# Mutating a minibinder against a 5'-deoxynucleotidase

The target is a 5'-deoxynucleotidase from Tremellomycetes.

Target sequence: MPADVAQDALTSAAGARGAGGKVLGDLYKSTGNEAVDALAFLHMLERLKLEKRAGWVREGVKKPESVSDHMCRMAIMAMMVPSTAERPLDIPRCVMMALVHDLAEAYVGDFTPLENVPGHVKAELEAKAIDSFLDEMLSGDGNAQARARFRALWEEYEARETPESKLVKDLDRLELALQGVEYERSQGIDTLHPFFGSSIPHLEHPSIRKWGEALMEERKALWEERGRGEEEQRELRGARVGAATDAKKRASGK

Starting binder: SSELAYEVLELLLKHREKLKGHPNYNVGYQIVKIIIKRNEDGDDDDDEYEIVLRAILKYFEKLL

Folding the sequences together gives this model.
């Protein structure tokens, strides 16, 4: 972190307590050089590759996916959804929107106190991060087209009014559920049930609902097979416990 | 919660050299600043803000 960032933070604290001045100097500020600013944007994107999804981390998943892994699979899933006369969709726009919708996660990251942040404070924080990314990093006339594209996609997703934004929300929900089943299978995690209740019932697009139904049938079969295996292990453990219990009963004169 | 927000802010500034390399330092700092501003504007979310501020305090105290 550059040395002058420390001094800006100290100046901000003094202003916040004293004269009521508002200072936002800890967010990125344009250098006046569009190429340097754009490189800062590209470096910021690395954080999406490093940032692990907080939900998986919280549940003890080993080697959890990154935010960018999640966004990438959503984008691929969007390309599988049909666009029809009855349900027209701008599929390329859905792909781009999937890659933009979690951009603010590059700033807010895995900060666990965010779980306690009221929604309106979190929304303000995310909006401030997006404004910095787009207005300060994608600065100047040379970045104007990129800046406009990212902003339009972000705002459309946040408003959740278009069929495209609603599809991307469905993809976000289904991708979570899909990854959850994969972790249940590969790592035996048994605490993920709430993730399915918060996602699967809310799916709206017919194609996504069909995938969700198929996924839930897969999950049901997984747990039935696990239940039979656990029953066998429980019976074996019961036999061992029963033998130990019988030994204790004989020792105590029972 | 306004007094707690300034206490958290002062802790973040006091330990800046140790904490500044942590990726979540600026995020925590910005949240505290937002809460301070909303408290100045008369926001009625004092109980919610106290929970958040204590979580932020605990988070950074663990790193110290």
């Amino acid at each position: 972190m550059p040395a002058d960032v420390a001094q800006d933070a100290l100046t901000s604290a003094a202003g916040a307590r004293g004269a009521g001045g508002k200072v936002l100097g800890d967010l990125y500020k344009s250098t006046g050089n569009e190429a340097v600013d754009a490189l800062a944007f590209l470096h910021m994107l690395e954080r999406l590759k490093l940032e692990k999804r907080a939900g998986w981390v919280r549940e003890g998943v080993k080697k959890p996916e990154s935010v960018s892994d999640h966004m990438c699979r959503m984008a691929i899933m969007a390309m599988m959804v049909p666009s029809t006369a009855e349900r027209p969709l701008d599929i390329p726009r859905c792909v781009m929107m999937a890659l933009v919708h979690d951009l603010a996660e590059a700033y807010v990251g895995d900060f666990t106190p965010l779980e306690n942040v009221p929604g309106h404070v979190k929304a303000e924080l995310e909006a401030k991060a997006i404004d910095s990314f787009l207005d300060e990093m994608l600065s100047g006339d040379g970045n104007a087209q990129a800046r406009a594209r990212f902003r339009a996609l972000w705002e459309e997703y946040e408003a959740r009014e278009t069929p495209e934004s609603k599809l991307v929300k469905d993809l976000d929900r289904l991708e979570l559920a899909l990854q959850g089943v994969e972790y249940e299978r590969s790592q035996g995690i048994d605490t993920l049930h709430p993730f399915f209740g918060s996602s699967i019932p809310h799916l709206e697009h017919p194609s996504i609902r069909k995938w969700g139904e198929a996924l839930m049938e897969e999950r049901k079969a997984l747990w039935e097979e696990r239940g039979r295996g656990e029953e066998e292990q429980r019976e074996l453990r019961g036999a061992r416990v029963g033998a130990a219990t019988d030994a204790k009963k004989r020792a105590s004169g029972k | 919660s306004s007094e707690l927000a300034y206490e958290v802010l002062e802790l973040l500034l006091k330990h800046r050299e140790k904490l500044k390399g942590h990726p979540n330092y600026n995020v925590g700092y910005q949240i505290v600043k937002i809460i301070i501003k909303r408290n100045e504007d008369g926001d009625d979310d004092d109980d919610e803000y106290e929970i958040v501020l204590r979580a932020i305090l605990k988070y950074f105290e663990k790193l110290l």

Every structure and outcome here is a computer prediction, not a laboratory measurement.

## 1. Position 33

With glutamine in place of the binder's Lys33, predicted binding remains comparable. The lysine only grazes target Gly25 and the glutamine finds no lasting partner, so this side chain seems to contribute little, although the binder shifts on the target. The starting binder remains the parent sequence, the best design so far and the basis for the next mutant.

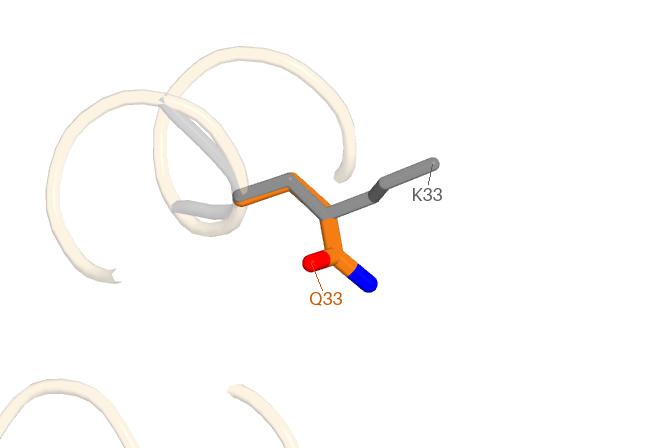
Glutamine (orange) in place of Lys33 (gray), with the old binder overlaid on the new pose and no target residue (otherwise blue) near enough to draw. The close-ups each come from a single predicted structure, whose polar contacts are dashed; the text follows the consensus of the predictions, so the two can differ.

## 2. Positions 3, 28 and 56

With glutamine in place of Glu3, phenylalanine in place of Gly28 and glutamine in place of Ile56, the mutant's predicted affinity decreases. It cannot be placed reliably on the target and is dropped. In the parent sequence, Ile56 rests against target Phe111 and Pro113, and Gly28 skims Phe111. Added polarity or bulk could disturb that hydrophobic patch, but neither is tested alone.

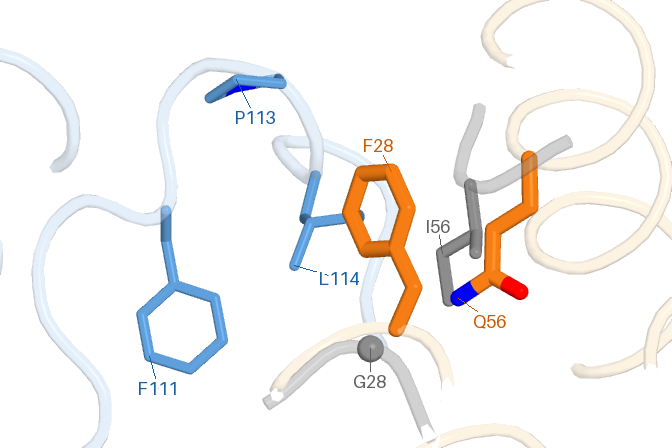
Glutamine in place of Ile56 and phenylalanine in place of Gly28, with target Phe111, Pro113 and Leu114.

## 3. Position 48

Isoleucine in place of Glu48 is predicted to bind more weakly than the parent sequence. The glutamate, on helix 3, lies against target Pro118, while the mutant has no convincing binding position. This spot may prefer a polar side chain, though that contact alone doesn't explain the loss. Glu48 stays.

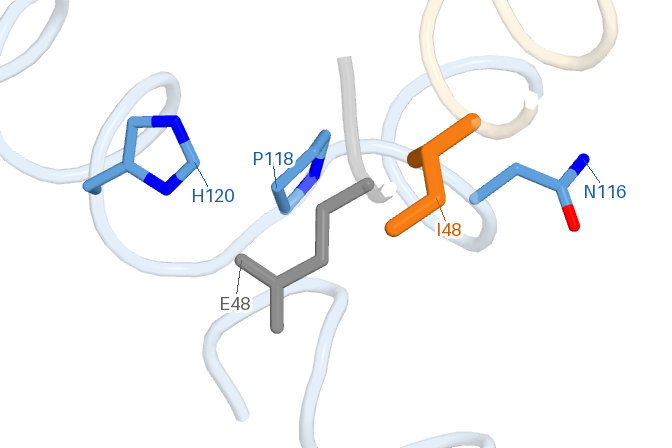
Isoleucine in place of Glu48, with target Asn116, Pro118 and His120.

## 4. Positions 26, 30, 40 and 52

With leucine in place of Asn26, arginine in place of Gln30, phenylalanine in place of Glu40 and leucine in place of Val52, modelled binding worsens sharply. In the parent sequence, Asn26's backbone hydrogen-bonds to target Tyr107, and Val52 meets target Asn116 and Val117. The mutant's placement is uncertain, and no single mutation can be blamed. All are discarded.

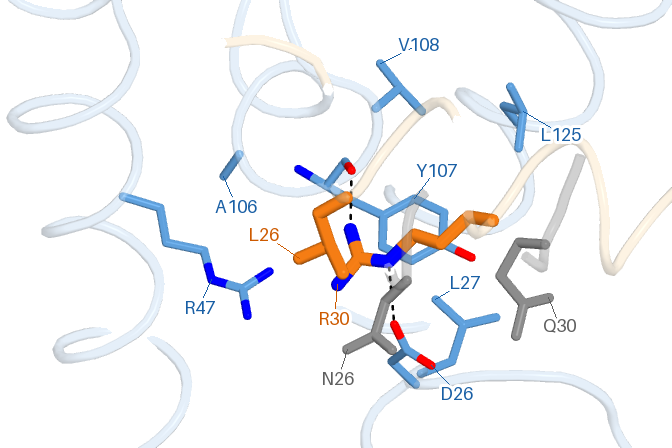
Arginine in place of Gln30 and leucine in place of Asn26, with target Asp26, Leu27, Arg47 and Tyr107.

## 5. Position 29

Predicted binding with isoleucine in place of Tyr29 remains comparable. The tyrosine, on helix 2, just brushes target Asp26, and the isoleucine makes no consistent contact, so there is apparently little to lose. The parent sequence stands.

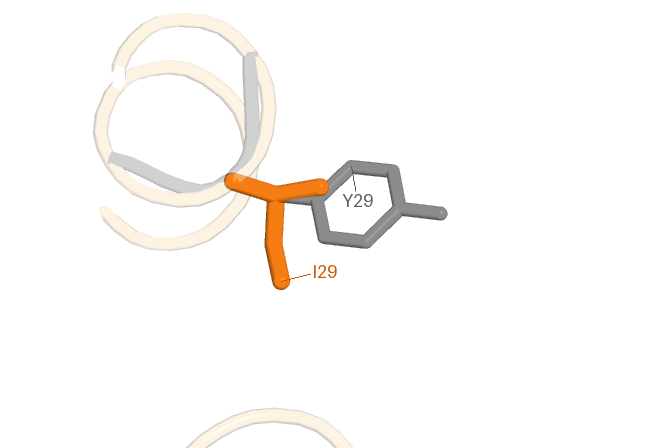
Isoleucine in place of Tyr29, with the old binder overlaid on the new pose and no target residue near enough to draw.

## 6. Position 26

With serine in place of Asn26, the mutant's computed affinity increases. This residue, near the start of helix 2, keeps its backbone hydrogen bond to target Tyr107. The serine also nestles against that tyrosine and hydrogen-bonds through its side chain to both Tyr107 and the backbone of target Asp26. A hydroxyl on a short side chain probably fits where the longer amide cannot.

Nearby, binder Val27 gains a backbone hydrogen bond to target Tyr107, and binder Lys20 reaches target Leu24. This mutant becomes the parent sequence.

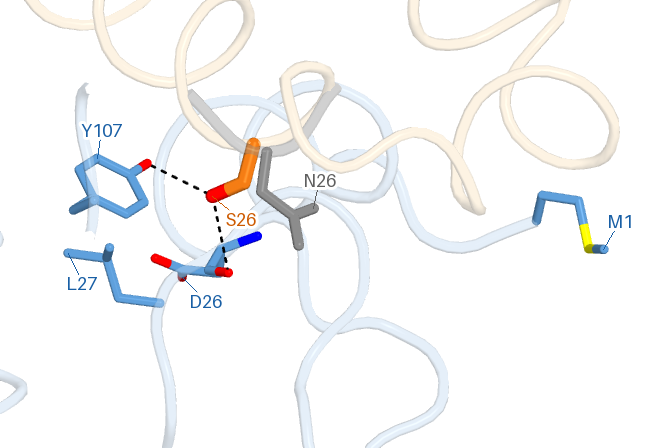
Serine in place of Asn26, with target Asp26, Leu27 and Tyr107.

## 7. Positions 26, 31 and 59

Glutamate in place of Ser26, methionine in place of Ile31 and alanine in place of Tyr59 give far weaker predicted binding than the parent sequence. No dependable complex emerges. The mutations remove the serine hydroxyl, reshape a side chain touching target Phe111 and Leu125, and delete a ring lying against target Phe111 and Pro113. Any of these could matter, and none is kept.

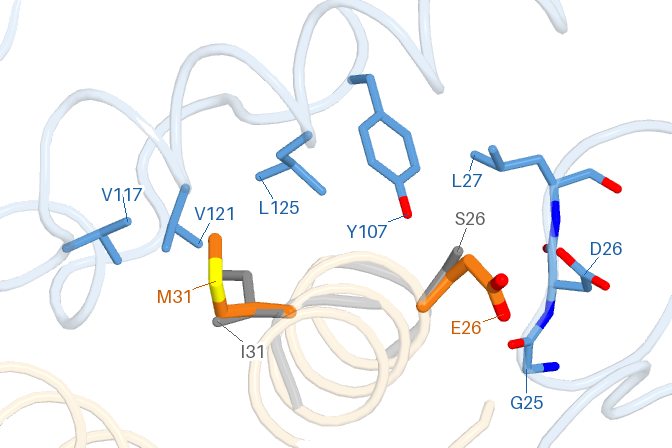
Glutamate in place of Ser26 and methionine in place of Ile31, overlaid on the earlier pose, with target Asp26, Tyr107, Val121 and Leu125.

## 8. Positions 13, 16, 23 and 27

With lysine in place of Leu13, glutamate in place of Arg16, arginine in place of Pro23 and proline in place of Val27, predicted binding improves.

In the binder's first loop, Pro23 hardly reaches target Arg47. Arg23 forms a salt bridge with target Glu51 and hydrogen-bonds to the backbone of target Ala106 and Tyr107, which plausibly outweighs bringing its positive charge close to Arg47. Binder Pro27 still touches Tyr107 but gives up the valine's backbone hydrogen bond to it, along with contacts to target Val108 and Phe111. On helix 1, Glu16 meets target Leu24 just as arginine does, and position 13 loses a faint contact with target Ala9.

Arg23 is a likely contributor but is not tested alone. All four mutations enter the parent sequence.

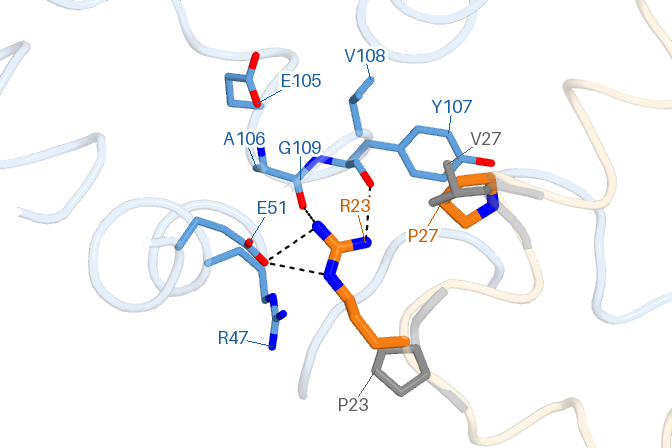
Arginine in place of Pro23 and proline in place of Val27, with target Arg47, Glu51, Ala106 and Tyr107.

## 9. Positions 34, 45 and 59

With valine in place of Ile34, serine in place of Asp45 and phenylalanine in place of Tyr59, modelled binding deteriorates greatly. Val34 retains contact with target Val121, Glu124 and Lys128 but no longer reaches Leu125. Ser45 loses the aspartate's hydrogen bond to target His120, while Phe59 keeps the tyrosine's partners. Modest losses may add up here, and the mutant is set aside.

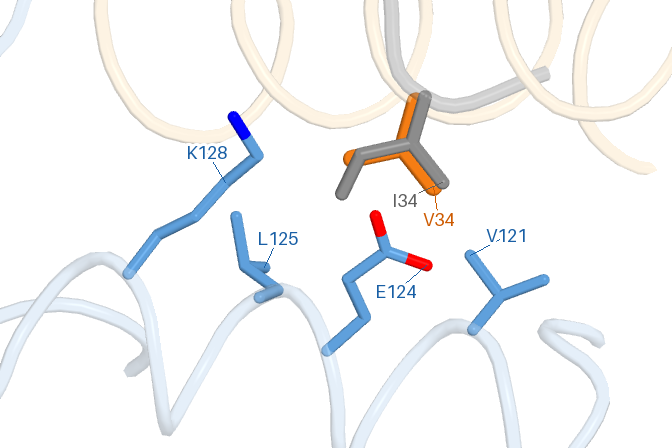
Valine in place of Ile34, with target Val121, Glu124, Leu125 and Lys128.

## 10. Position 26

With arginine in place of Ser26, the mutant's predicted affinity decreases steeply. Arginine gains a hydrogen bond to target Thr11 but forfeits the serine's side-chain bonds, which in this parent sequence go to target Tyr107 and the backbone of Gly25. New contacts elsewhere fail to compensate, suggesting that a compact hydrogen-bonding group suits this site better than a long reach. Ser26 stays.

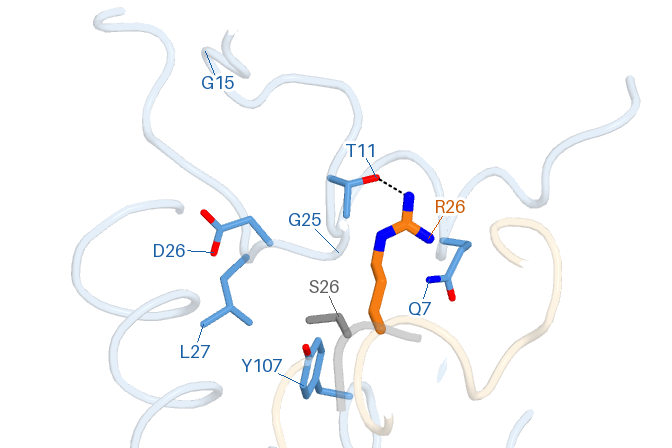
Arginine in place of Ser26, with target Thr11, Gly25 and Tyr107.

## 11. Position 38

Tyrosine in place of Arg38 is roughly equivalent to the parent sequence in predicted binding. Late in helix 2, it trades a salt bridge with target Glu124 for a hydrogen bond, stays against target His120 and adds contact with Val121. Binder Lys37 takes over the salt bridge, while binder Asp45 loses its hydrogen bond to His120. Gains and losses seem to cancel, and the mutation is not adopted.

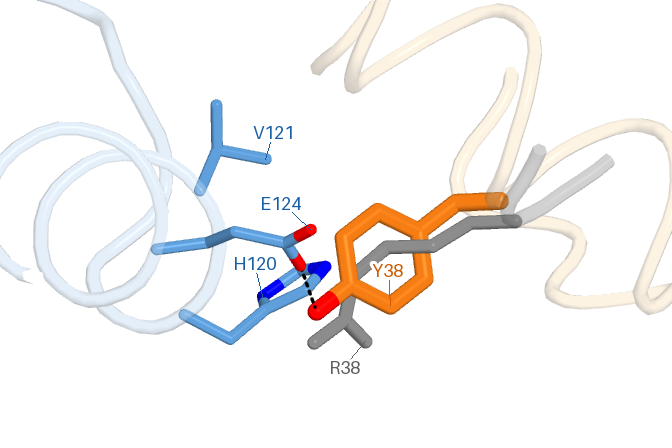
Tyrosine in place of Arg38, with target His120, Val121 and Glu124.

## 12. Positions 27, 48 and 52

With asparagine in place of Pro27, aspartate in place of Glu48 and threonine in place of Val52, computed binding worsens. Asn27 adds hydrogen bonds to the backbone of target Tyr107 and Val108, Thr52 bonds to the backbone of target Asn116, and Asp48 still meets target Pro118. Polar groups must shed water to make such bonds, which may offset the gain, but the contacts don't explain the decline. The parent sequence is unchanged.

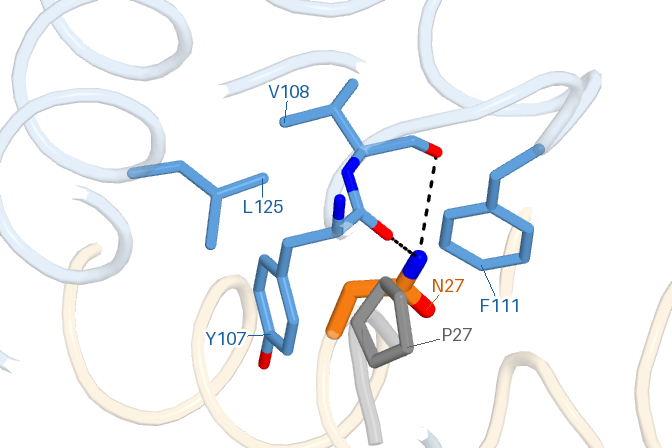
Asparagine in place of Pro27, with target Tyr107, Val108 and Phe111.

## 13. Positions 24, 38 and 52

With histidine in place of Asn24, tyrosine in place of Arg38 and alanine in place of Val52, predicted binding of the target improves. His24 sits against target Phe111, as the asparagine does. Tyr38 again hydrogen-bonds to target Glu124, with binder Lys37 supplying the salt bridge. Ala52 lets go of target Asn116 but keeps Val117, which binder Ile31 now reaches too.

Since Tyr38 alone makes little difference, the gain probably involves His24, Ala52 or the combination. This mutant becomes the parent sequence.

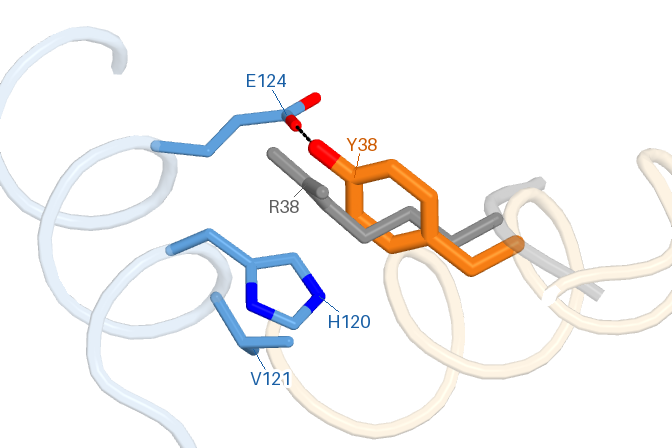
Tyrosine in place of Arg38, beside target His120, Val121 and Glu124.

## 14. Position 20

With glutamate in place of Lys20, the mutant's predicted affinity is maintained. The lysine, on helix 1, only skims target Leu24, and the glutamate touches target Val23 and Leu24 just as lightly. Charge seems unimportant at so marginal a contact, and Lys20 is retained.

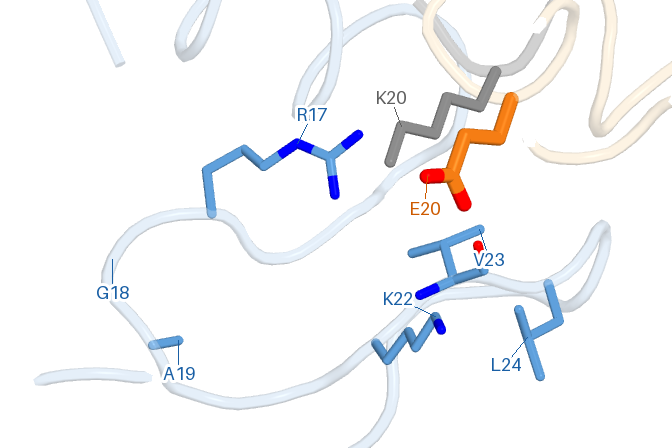
Glutamate in place of Lys20, with target Arg17, Lys22, Val23 and Leu24.

## 15. Positions 27, 31 and 59

Leucine in place of Pro27, valine in place of Ile31 and isoleucine in place of Tyr59 give much weaker predicted binding than the parent sequence. Leu27 spreads beyond target Tyr107 onto Val108, Phe111, Leu114 and Leu125. However, Val31 loses target Phe111, Leu114 and Val117, Ile59 loses Phe111, and binder Arg23 switches its salt bridge from target Glu51 to Asp110. The leucine's extra packing apparently cannot replace the original arrangement, though the mutations' effects can't be separated. None is kept.

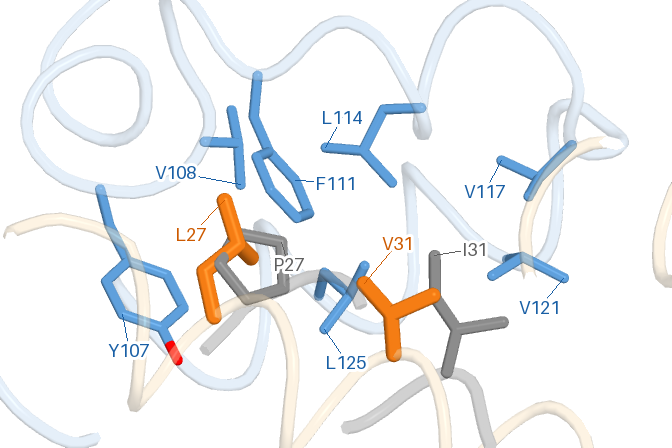
Leucine in place of Pro27 and valine in place of Ile31, with target Tyr107, Phe111, Leu114 and Leu125.

## What the predictions favor

Mutant 13 is the best design overall, with a confidently modelled interface and far better predicted binding than the start. It carries Lys13, Glu16, Arg23, His24, Ser26, Pro27, Tyr38 and Ala52.

Final binder: SSELAYEVLELLKKHEEKLKGHRHYSPGYQIVKIIIKYNEDGDDDDDEYEIALRAILKYFEKLL

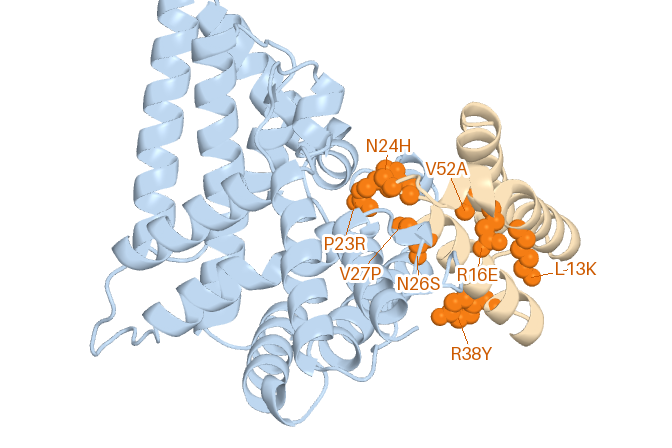
The final complex, with the target pale blue, the binder pale orange and side chains that differ from the start as orange spheres.

The clearest predicted preference is for a small hydrogen-bonding side chain at binder position 26, beside target Gly25 and Tyr107. As single mutations show, serine does better than asparagine and far better than arginine. Glutamate is likewise favored over isoleucine at position 48, against target Pro118.

The other preferences rest mostly on contacts and combined mutations. The predictions favor hydrophobic cover for the target's Phe111 and Pro113 patch, from binder Ile31, Ile56, Tyr59 and Phe60, and for target Val121 and Leu125, from binder Ile34. Around that core, they favor positive partners for the target's glutamates, with Arg23 at Glu51 and Lys37 at Glu124. Position 38 accepts arginine or tyrosine, alanine suffices at 52, and positions 20, 29 and 33 tolerate the mutations tried.

The predictions argue against bulk at position 26, shorter side chains at 31 and 34, polarity at 56 and loss of the ring at 59. They also caution against chasing new contacts, since a mutant can gain hydrogen bonds or packing and still be expected to bind more weakly.